Q: A tyrosine sits on one of the target's helices, between a leucine and another leucine. What protein is this, and what binder is set against it?

A: The target is a DUF6471 domain-containing protein from Corallincola, possibly just one domain of it, and the binder is an antibody Fv. Nothing here comes from an assay: structures and outcomes alike are computed.

Q: Take these as the starting sequences.

Target: MTTDTPPAFDSVIKRLVRTMMAQSGMTYAELSKQLYLQFGTTQLDNNLRSKVNKGKMSADLFIQILSVCKFSVSPEIVKQVIEATQSQ

Binder: VH: QVQLQQSGAEVMKPGASVKISCKGTGYTFTDSVMEWVKQRPGHGLERIGEIFLPFDDTNYNEKFRGKATFTADKSSKTAYMQLSSLTSEDSAVYYCARMTIGGEPTGYWGQGTSVTVSS VL: DVLMTQTPLSLPVSLGDQASISCRSSQSLDNLLGNSFLEWYLQKPGQSPKLLIYKASNRFSGVPDRFSGSGSGTDFTLKISRVEAEDLGVYYCFQISNTPDTFGGGTKLEIK

This is the structural model for those sequences.
């Protein structure tokens, strides 16, 4: 059964991170490796998967993921994220 | 303070297998990447592959798929590379190396392990 | 896989010469912040490789300032302003931006 409510912010973040991983060909292991190599950021498998699955992460981790995945944020993506915060 | 200590030289017969160890101290072993590199006499460095320890995730150069197998024992802080079905082409010095990390350039290499395959 | 091409393969010099070594990658080594994940190593005869330069242009601790790295994207250069005898050996570039991590083929710096 589907709902008519707009997607929650966390759901938008989850979808966006998974899109970044798919476009860049990143597995969780490779994403975690590149976060470590490029930024010194340590993410254990369970922590990274959980943060992505829940759409809950710190802003710095999210920006690091953007950078590692070489993902450009379009104005349309910014609009989607902002609309998700306002629907709550 | 980072140290990568490899096992000693090996003389092997064709068709045998050998397991090379690399003990890493002076850093957090379990969060790291361990690289394995081959160098034949008079040749350049040839990447065999790597293991990313938090996930035990291995990545092999296609040339070495089926030849090399990486494992690690996190409690003893030791990485291993097994080479199977040895031939004279496998006679080389083998290095383990720690990858440089973020803002901390830590590209340390082990001393090398010589493997000689004699007929 | 990211292919790393070094030129020249051999670079004969006289002591005191300037030396320049090129490394080209088949894909960009940059992240969105503009950091280039390219390293330079020197392997002297009978020794393990030693790190010289990381992130394309940063000298590792203890590396003399006659060594400089430059470049971004896919094109990188290592320069030695005045070659000394201790600089002889084989130079390798190495990328860590994309799995699998890959070496260049090496450049042998040797006396004419």

How are the residues named, and where does the binder begin?

A: H: and L: mark the binder's heavy and light chains, and target residues, such as that tyrosine, Tyr36, have no prefix. Numbering is sequential along each chain. The starting design has no reliable predicted placement on the target.

Q: Tell me whether valine in place of L:Ile96 affects binding.

A: It seems to: predicted binding weakens. This substitution shortens a hydrophobic side chain in CDR-L3, but neither version docks convincingly, so no contact explains the drop. The starting design stays.

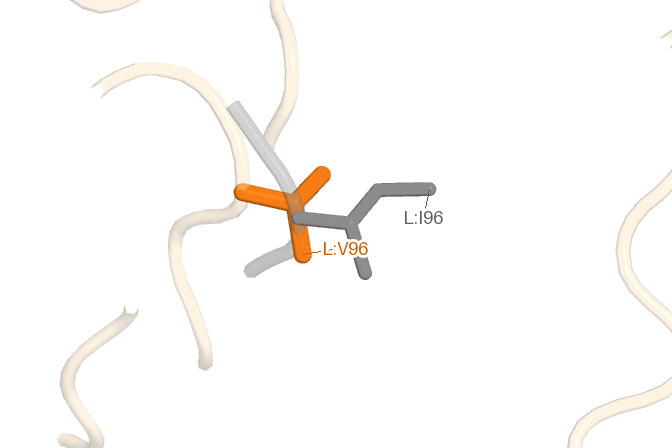
Valine in place of L:Ile96, with the old side chain gray and the new one orange; target residues, blue in these close-ups, are too distant to appear. Here and below, any dashes link polar atoms that lie close in one sampled model; only those that persist from model to model count as bonds in the text.

Q: Choose one label, beneficial, detrimental or neutral, for valine in place of H:Ile101, histidine in place of L:Leu32 and arginine in place of L:Ile96 together.

A: Detrimental, by prediction. The substitutions fall in CDR-H3, CDR-L1 and CDR-L3, respectively. The binder still finds no settled position, so contacts offer no explanation, and the starting design stays.

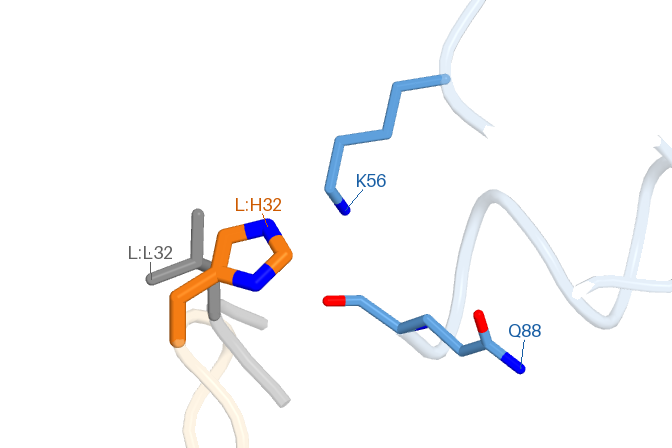
Histidine in place of L:Leu32, with the old binder laid onto the new pose, near target Lys56 and Gln88.

Q: With isoleucine in place of H:Phe55, valine in place of H:Ile101 and arginine in place of L:Ile96, is binding going to be worse?

A: No, it is predicted to be better, and this becomes the best design so far. The binder now has a credible pose. H:Ile55 in CDR-H2 rests against Ala29, Leu44 and Asp45, H:Val101 against Tyr36, and L:Arg96 against Leu37. The valine and arginine also appear in the previous trial, so they do not guarantee docking, but this trial cannot divide the credit.

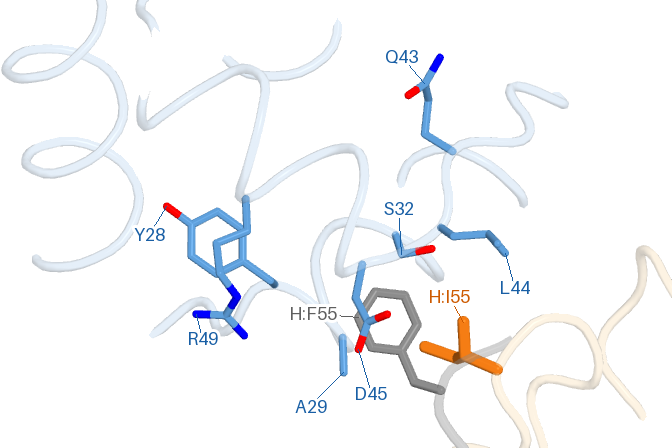
Isoleucine in place of H:Phe55, with target residues including Ala29, Leu44 and Asp45.

Q: Does isoleucine in place of L:Asn35 affect binding?

A: It doesn't appear to, in the prediction. Neither side chain at this CDR-L1 position keeps a hold on the target, which may explain the tolerance. Nearby L:Asn31 loses its contact with Ser67. The substitution is not kept.

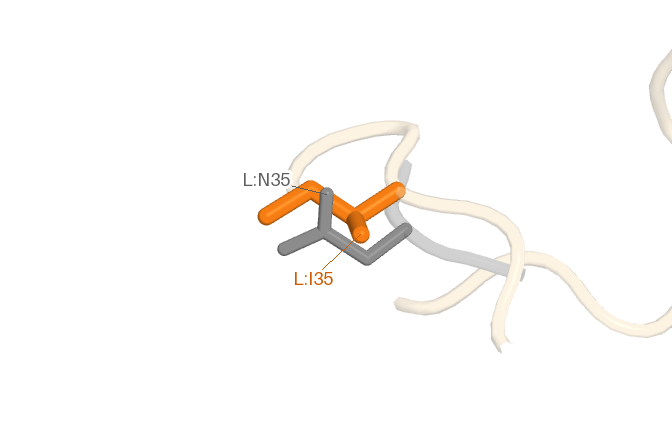
Isoleucine in place of L:Asn35, with no target residue close enough to draw.

Q: Which label fits isoleucine in place of H:Met99?

A: Detrimental, as modelled, so the methionine stays. It has no lasting target contact at this stage, yet with isoleucine the pose becomes uncertain. Perhaps a branched side chain disturbs the shape of CDR-H3, though the contacts do not show that.

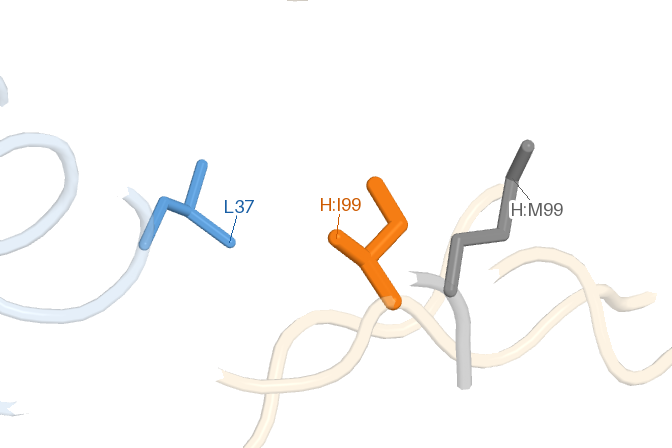
Isoleucine in place of H:Met99, near target Leu37.

Q: Is a variant with asparagine in place of H:Asp57 and isoleucine in place of H:Arg98 going to bind worse?

A: Yes, worse by prediction, and both are dropped. H:Asp57 in CDR-H2 lies against Ala29, while H:Arg98 in CDR-H3 only grazes Tyr36. With both charges removed, the binder no longer docks reliably. Either substitution could be responsible.

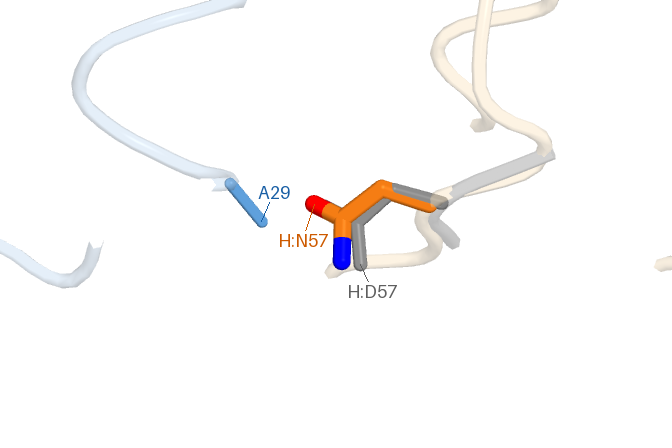
Asparagine in place of H:Asp57, beside target Ala29.

Q: Tell me whether glutamine in place of L:Arg96, with leucine in place of L:Thr99, affects binding.

A: It seems to: predicted binding improves, and both are carried forward. In CDR-L3, the threonine's hydrogen bonds to Glu30 and Gln34 give way to leucine lying along Lys33, Gln34 and Leu37. The glutamine only brushes Gln34 and Leu37, where arginine leans on Leu37. H:Met99 also gains contact with Leu37, while L:Asn31 leaves Ser67 and L:Ser97 loses its hydrogen bond to Lys70. Nonpolar cover on this helix may outweigh the lost bonds, but neither substitution is tested alone.

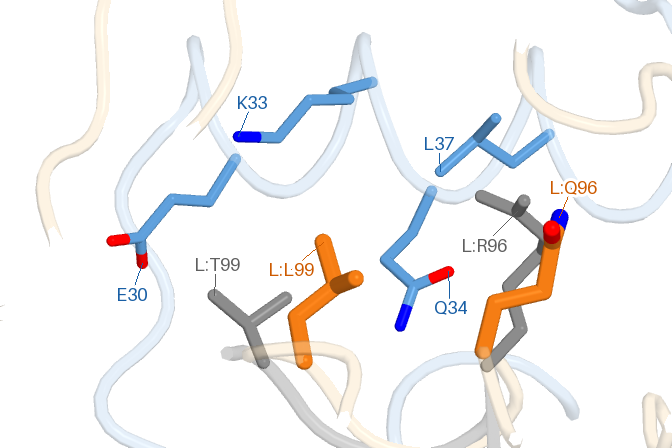
Leucine in place of L:Thr99 and glutamine in place of L:Arg96, with target Glu30, Lys33, Gln34 and Leu37.

Q: Choose a label for tryptophan in place of L:Asp30.

A: Beneficial, according to the prediction, and it joins the best design so far. The aspartate's backbone hydrogen-bonds to Lys70, whereas the tryptophan has no persistent target contact. Instead, L:Asn98 now bonds to Lys70 and the backbone of L:Gln96 to Gln38, while L:Leu99 leaves Lys33. The gain therefore looks indirect, perhaps from a change in CDR-L1 that reseats CDR-L3.

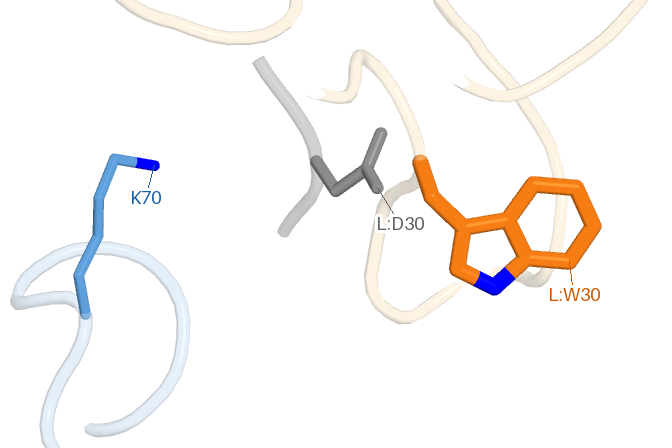
Tryptophan in place of L:Asp30, near target Lys70.

Q: Will binding be worse with tyrosine in place of H:Asp31, tyrosine in place of H:Ile55 and asparagine in place of H:Gly103?

A: Yes, far worse in the prediction, and none is kept. In CDR-H1, H:Tyr31 retains the backbone hydrogen bond to Tyr36, adds packing with Tyr36, Thr42 and Leu44, and bonds to the backbone of Gln43. H:Tyr55 keeps Ala29 and Asp45 and adds hydrogen bonds to Ser32 and the Asp45 backbone. But H:Asn103 in CDR-H3 loses glycine's light touch on Leu37, H:Phe52 parts from Tyr36, L:Leu99 parts from Leu37, and the L:Gln96 bond to Gln38 breaks. The new contacts may come at the expense of the central fit, with no single substitution clearly to blame.

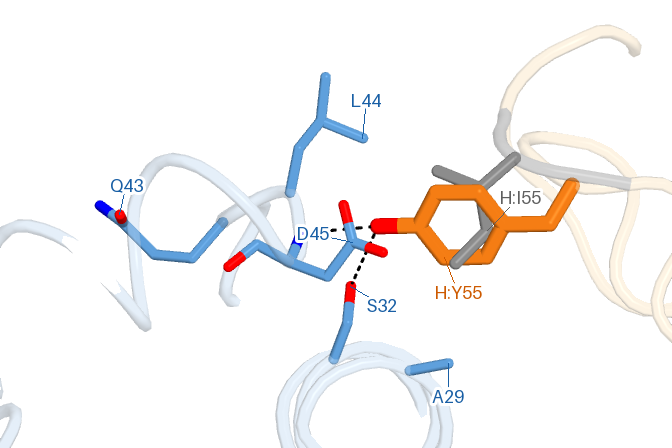
Tyrosine in place of H:Ile55, with target Ala29, Ser32, Gln43, Leu44 and Asp45.

Q: Does asparagine in place of H:Gly103, paired with phenylalanine in place of L:Leu32, affect binding?

A: It seems to: modelled binding weakens, so both are discarded. Leucine touches Ser67, while the ring also reaches Ile63, Leu66, Ser72 and Val73. L:Asn31 and L:Leu33 pick up Ser67, and L:Leu99 trades Leu37 for Glu30. Once more H:Asn103 is out of contact and the L:Gln96 bond to Gln38 is lost. Those recurring losses cast suspicion on the asparagine without proving it the cause.

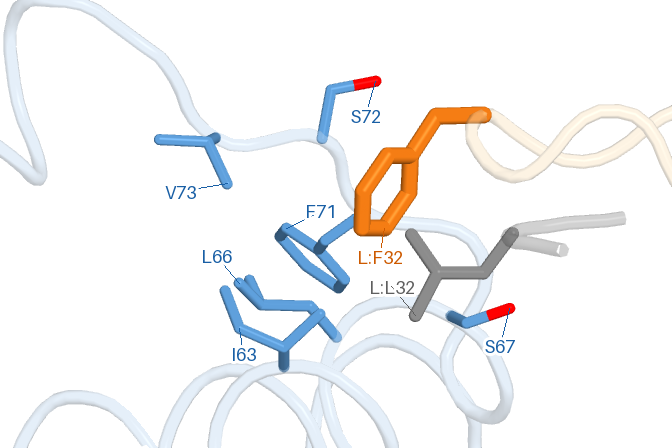
Phenylalanine in place of L:Leu32, with the old binder laid onto the new pose and target residues including Ile63, Leu66, Ser67 and Val73.

Q: What label goes to tyrosine in place of L:Phe37?

A: Neutral, as computed, and phenylalanine stays. Either ring in CDR-L1 lies against Gln38, and the added hydroxyl bonds to that residue's backbone. L:Asn98 settles against Lys70, while L:Leu99 loses Leu37. The gains and the loss may cancel, or the new bond may merely replace one with water.

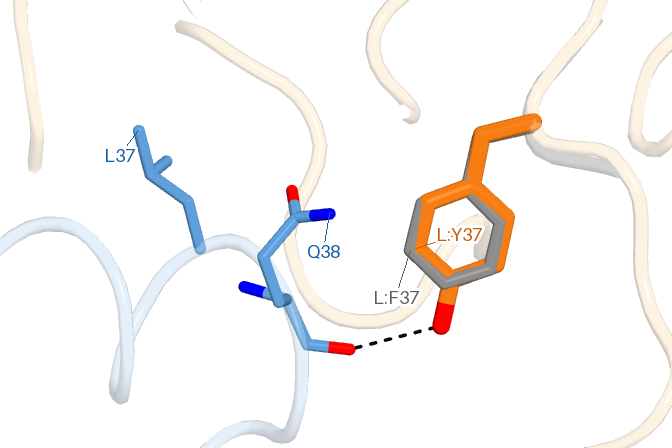
Tyrosine in place of L:Phe37, beside target Leu37 and Gln38.

Q: Is the variant with leucine in place of H:Val101 going to bind worse?

A: Yes, it is predicted to be far worse, so valine stays. Valine sits against Tyr36, while leucine extends to Leu37 and Gly40 as well, and the L:Gln96 bond to Gln38 disappears. The longer side chain probably crowds this end of the helix and shifts the binder, despite touching more of the target.

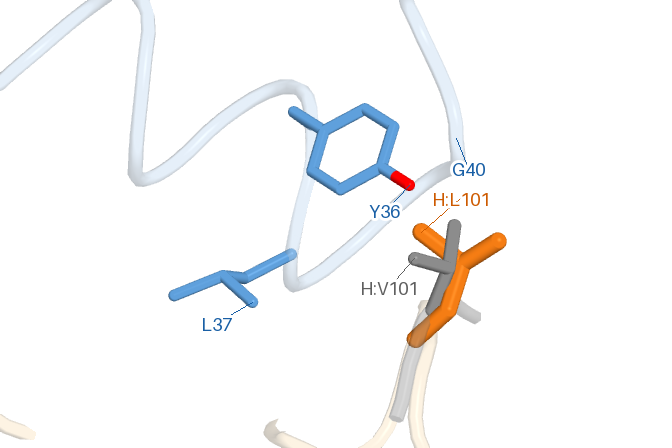
Leucine in place of H:Val101, with target Tyr36, Leu37 and Gly40.

Q: Tell me whether phenylalanine in place of H:Ile55, restoring the starting residue, affects binding.

A: It seems to: predicted binding weakens, and isoleucine stays. The ring keeps isoleucine's contacts with Ala29 and Asp45 and adds Ser32 and Leu44, so lost contact is not the explanation. A compact aliphatic side chain may simply fit better here. That agrees with the tyrosine trial and suggests isoleucine contributes to the earlier gain.

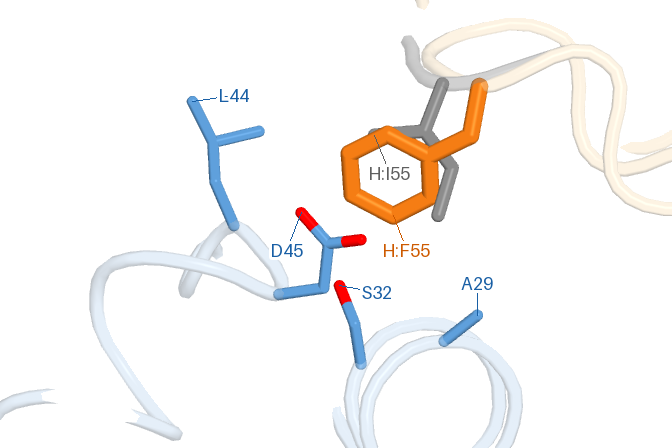
Phenylalanine in place of H:Ile55, with target Ala29, Ser32, Leu44 and Asp45.

Q: Choose a label for isoleucine in place of L:Leu32.

A: Neutral, by prediction, and it is not adopted. Isoleucine keeps the contact with Ser67 and adds Phe39. This edge of the site seems to accept either shape of a similarly sized hydrophobic side chain.

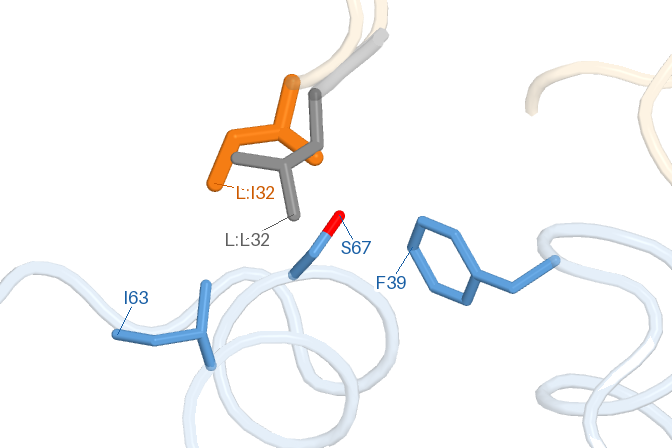
Isoleucine in place of L:Leu32, with target Phe39, Ile63 and Ser67.

Q: Will phenylalanine in place of H:Asp31 make binding worse?

A: No, the prediction is better, and it is carried forward. The backbone hydrogen bond to Tyr36 survives, the ring nestles against Tyr36, Thr42 and Leu44, and H:Phe52 gains Leu44. This largely nonpolar patch plausibly suits a ring better than a carboxylate. Tyrosine reaches the same patch in the earlier combination, whose poor result could stem from its hydroxyl or from the accompanying substitutions.

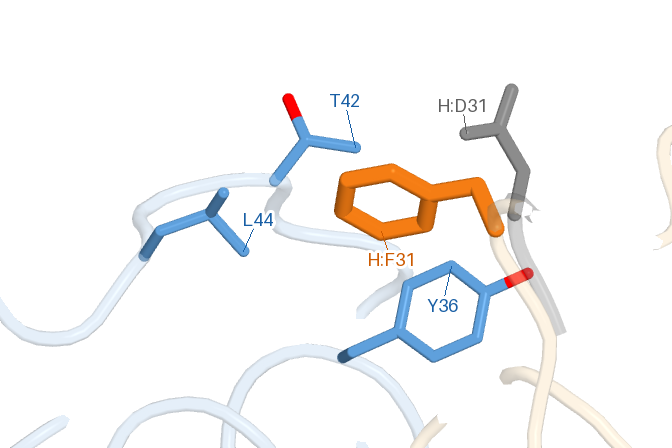
Phenylalanine in place of H:Asp31, with target Tyr36, Thr42 and Leu44.

Q: Does leucine in place of H:Phe52 affect binding?

A: It seems to: predicted binding weakens greatly, so phenylalanine stays. The CDR-H2 ring spans Ser32, Lys33, Tyr36 and Leu44, and with leucine the binder has no dependable pose. Hydrophobicity alone appears insufficient; the broad, flat ring is probably needed to bridge helix and loop.

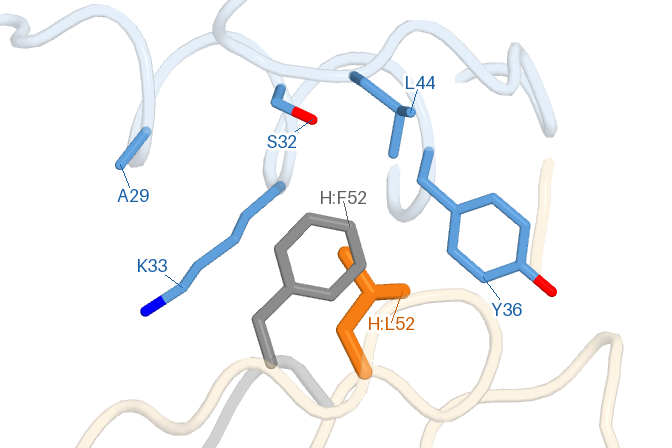
Leucine in place of H:Phe52, with target Ala29, Ser32, Lys33, Tyr36 and Leu44.

Q: Which design is best overall?

A: The one carrying H:Phe31, H:Ile55, H:Val101, L:Trp30, L:Gln96 and L:Leu99. It is predicted to bind far better than the start, and its modelled interface is confident.

Final design: VH: QVQLQQSGAEVMKPGASVKISCKGTGYTFTFSVMEWVKQRPGHGLERIGEIFLPIDDTNYNEKFRGKATFTADKSSKTAYMQLSSLTSEDSAVYYCARMTVGGEPTGYWGQGTSVTVSS VL: DVLMTQTPLSLPVSLGDQASISCRSSQSLWNLLGNSFLEWYLQKPGQSPKLLIYKASNRFSGVPDRFSGSGSGTDFTLKISRVEAEDLGVYYCFQQSNLPDTFGGGTKLEIK

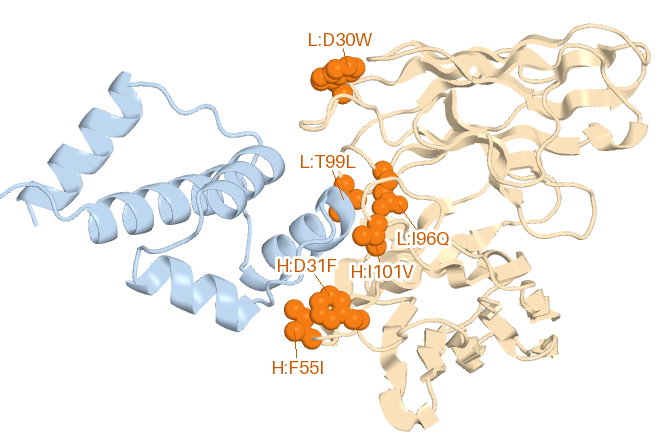
The whole final complex, with the target pale blue, the binder pale orange and the side chains that differ from the start as orange spheres.

Q: What does this target want from a binder?

A: The predictions favor close, largely nonpolar packing around Tyr36, Leu37 and Leu44. That means aromatic rings at H:31 and H:52 and compact branched side chains at H:55 and H:101, with H:Val33, H:Pro54 and H:Met99 completing the cover. Polar contacts frame this core: H:Glu50 forms a salt bridge with Lys33, the H:Gly102 backbone bonds to that of Leu37, the L:Gln96 backbone to Gln38, and L:Asn98 to Lys70. The predictions also favor tryptophan at L:30, apparently indirectly, and glutamine at L:96 paired with leucine at L:99. They tolerate isoleucine at L:32 and L:35 and tyrosine at L:37.

They disfavor leucine at H:52 or H:101, a ring at H:55, isoleucine at H:99 and, less certainly, asparagine at H:103 or removing the charges at H:57 and H:98 together. Extra contacts are not favored for their own sake, especially when they cost the hydrogen bond to Gln38.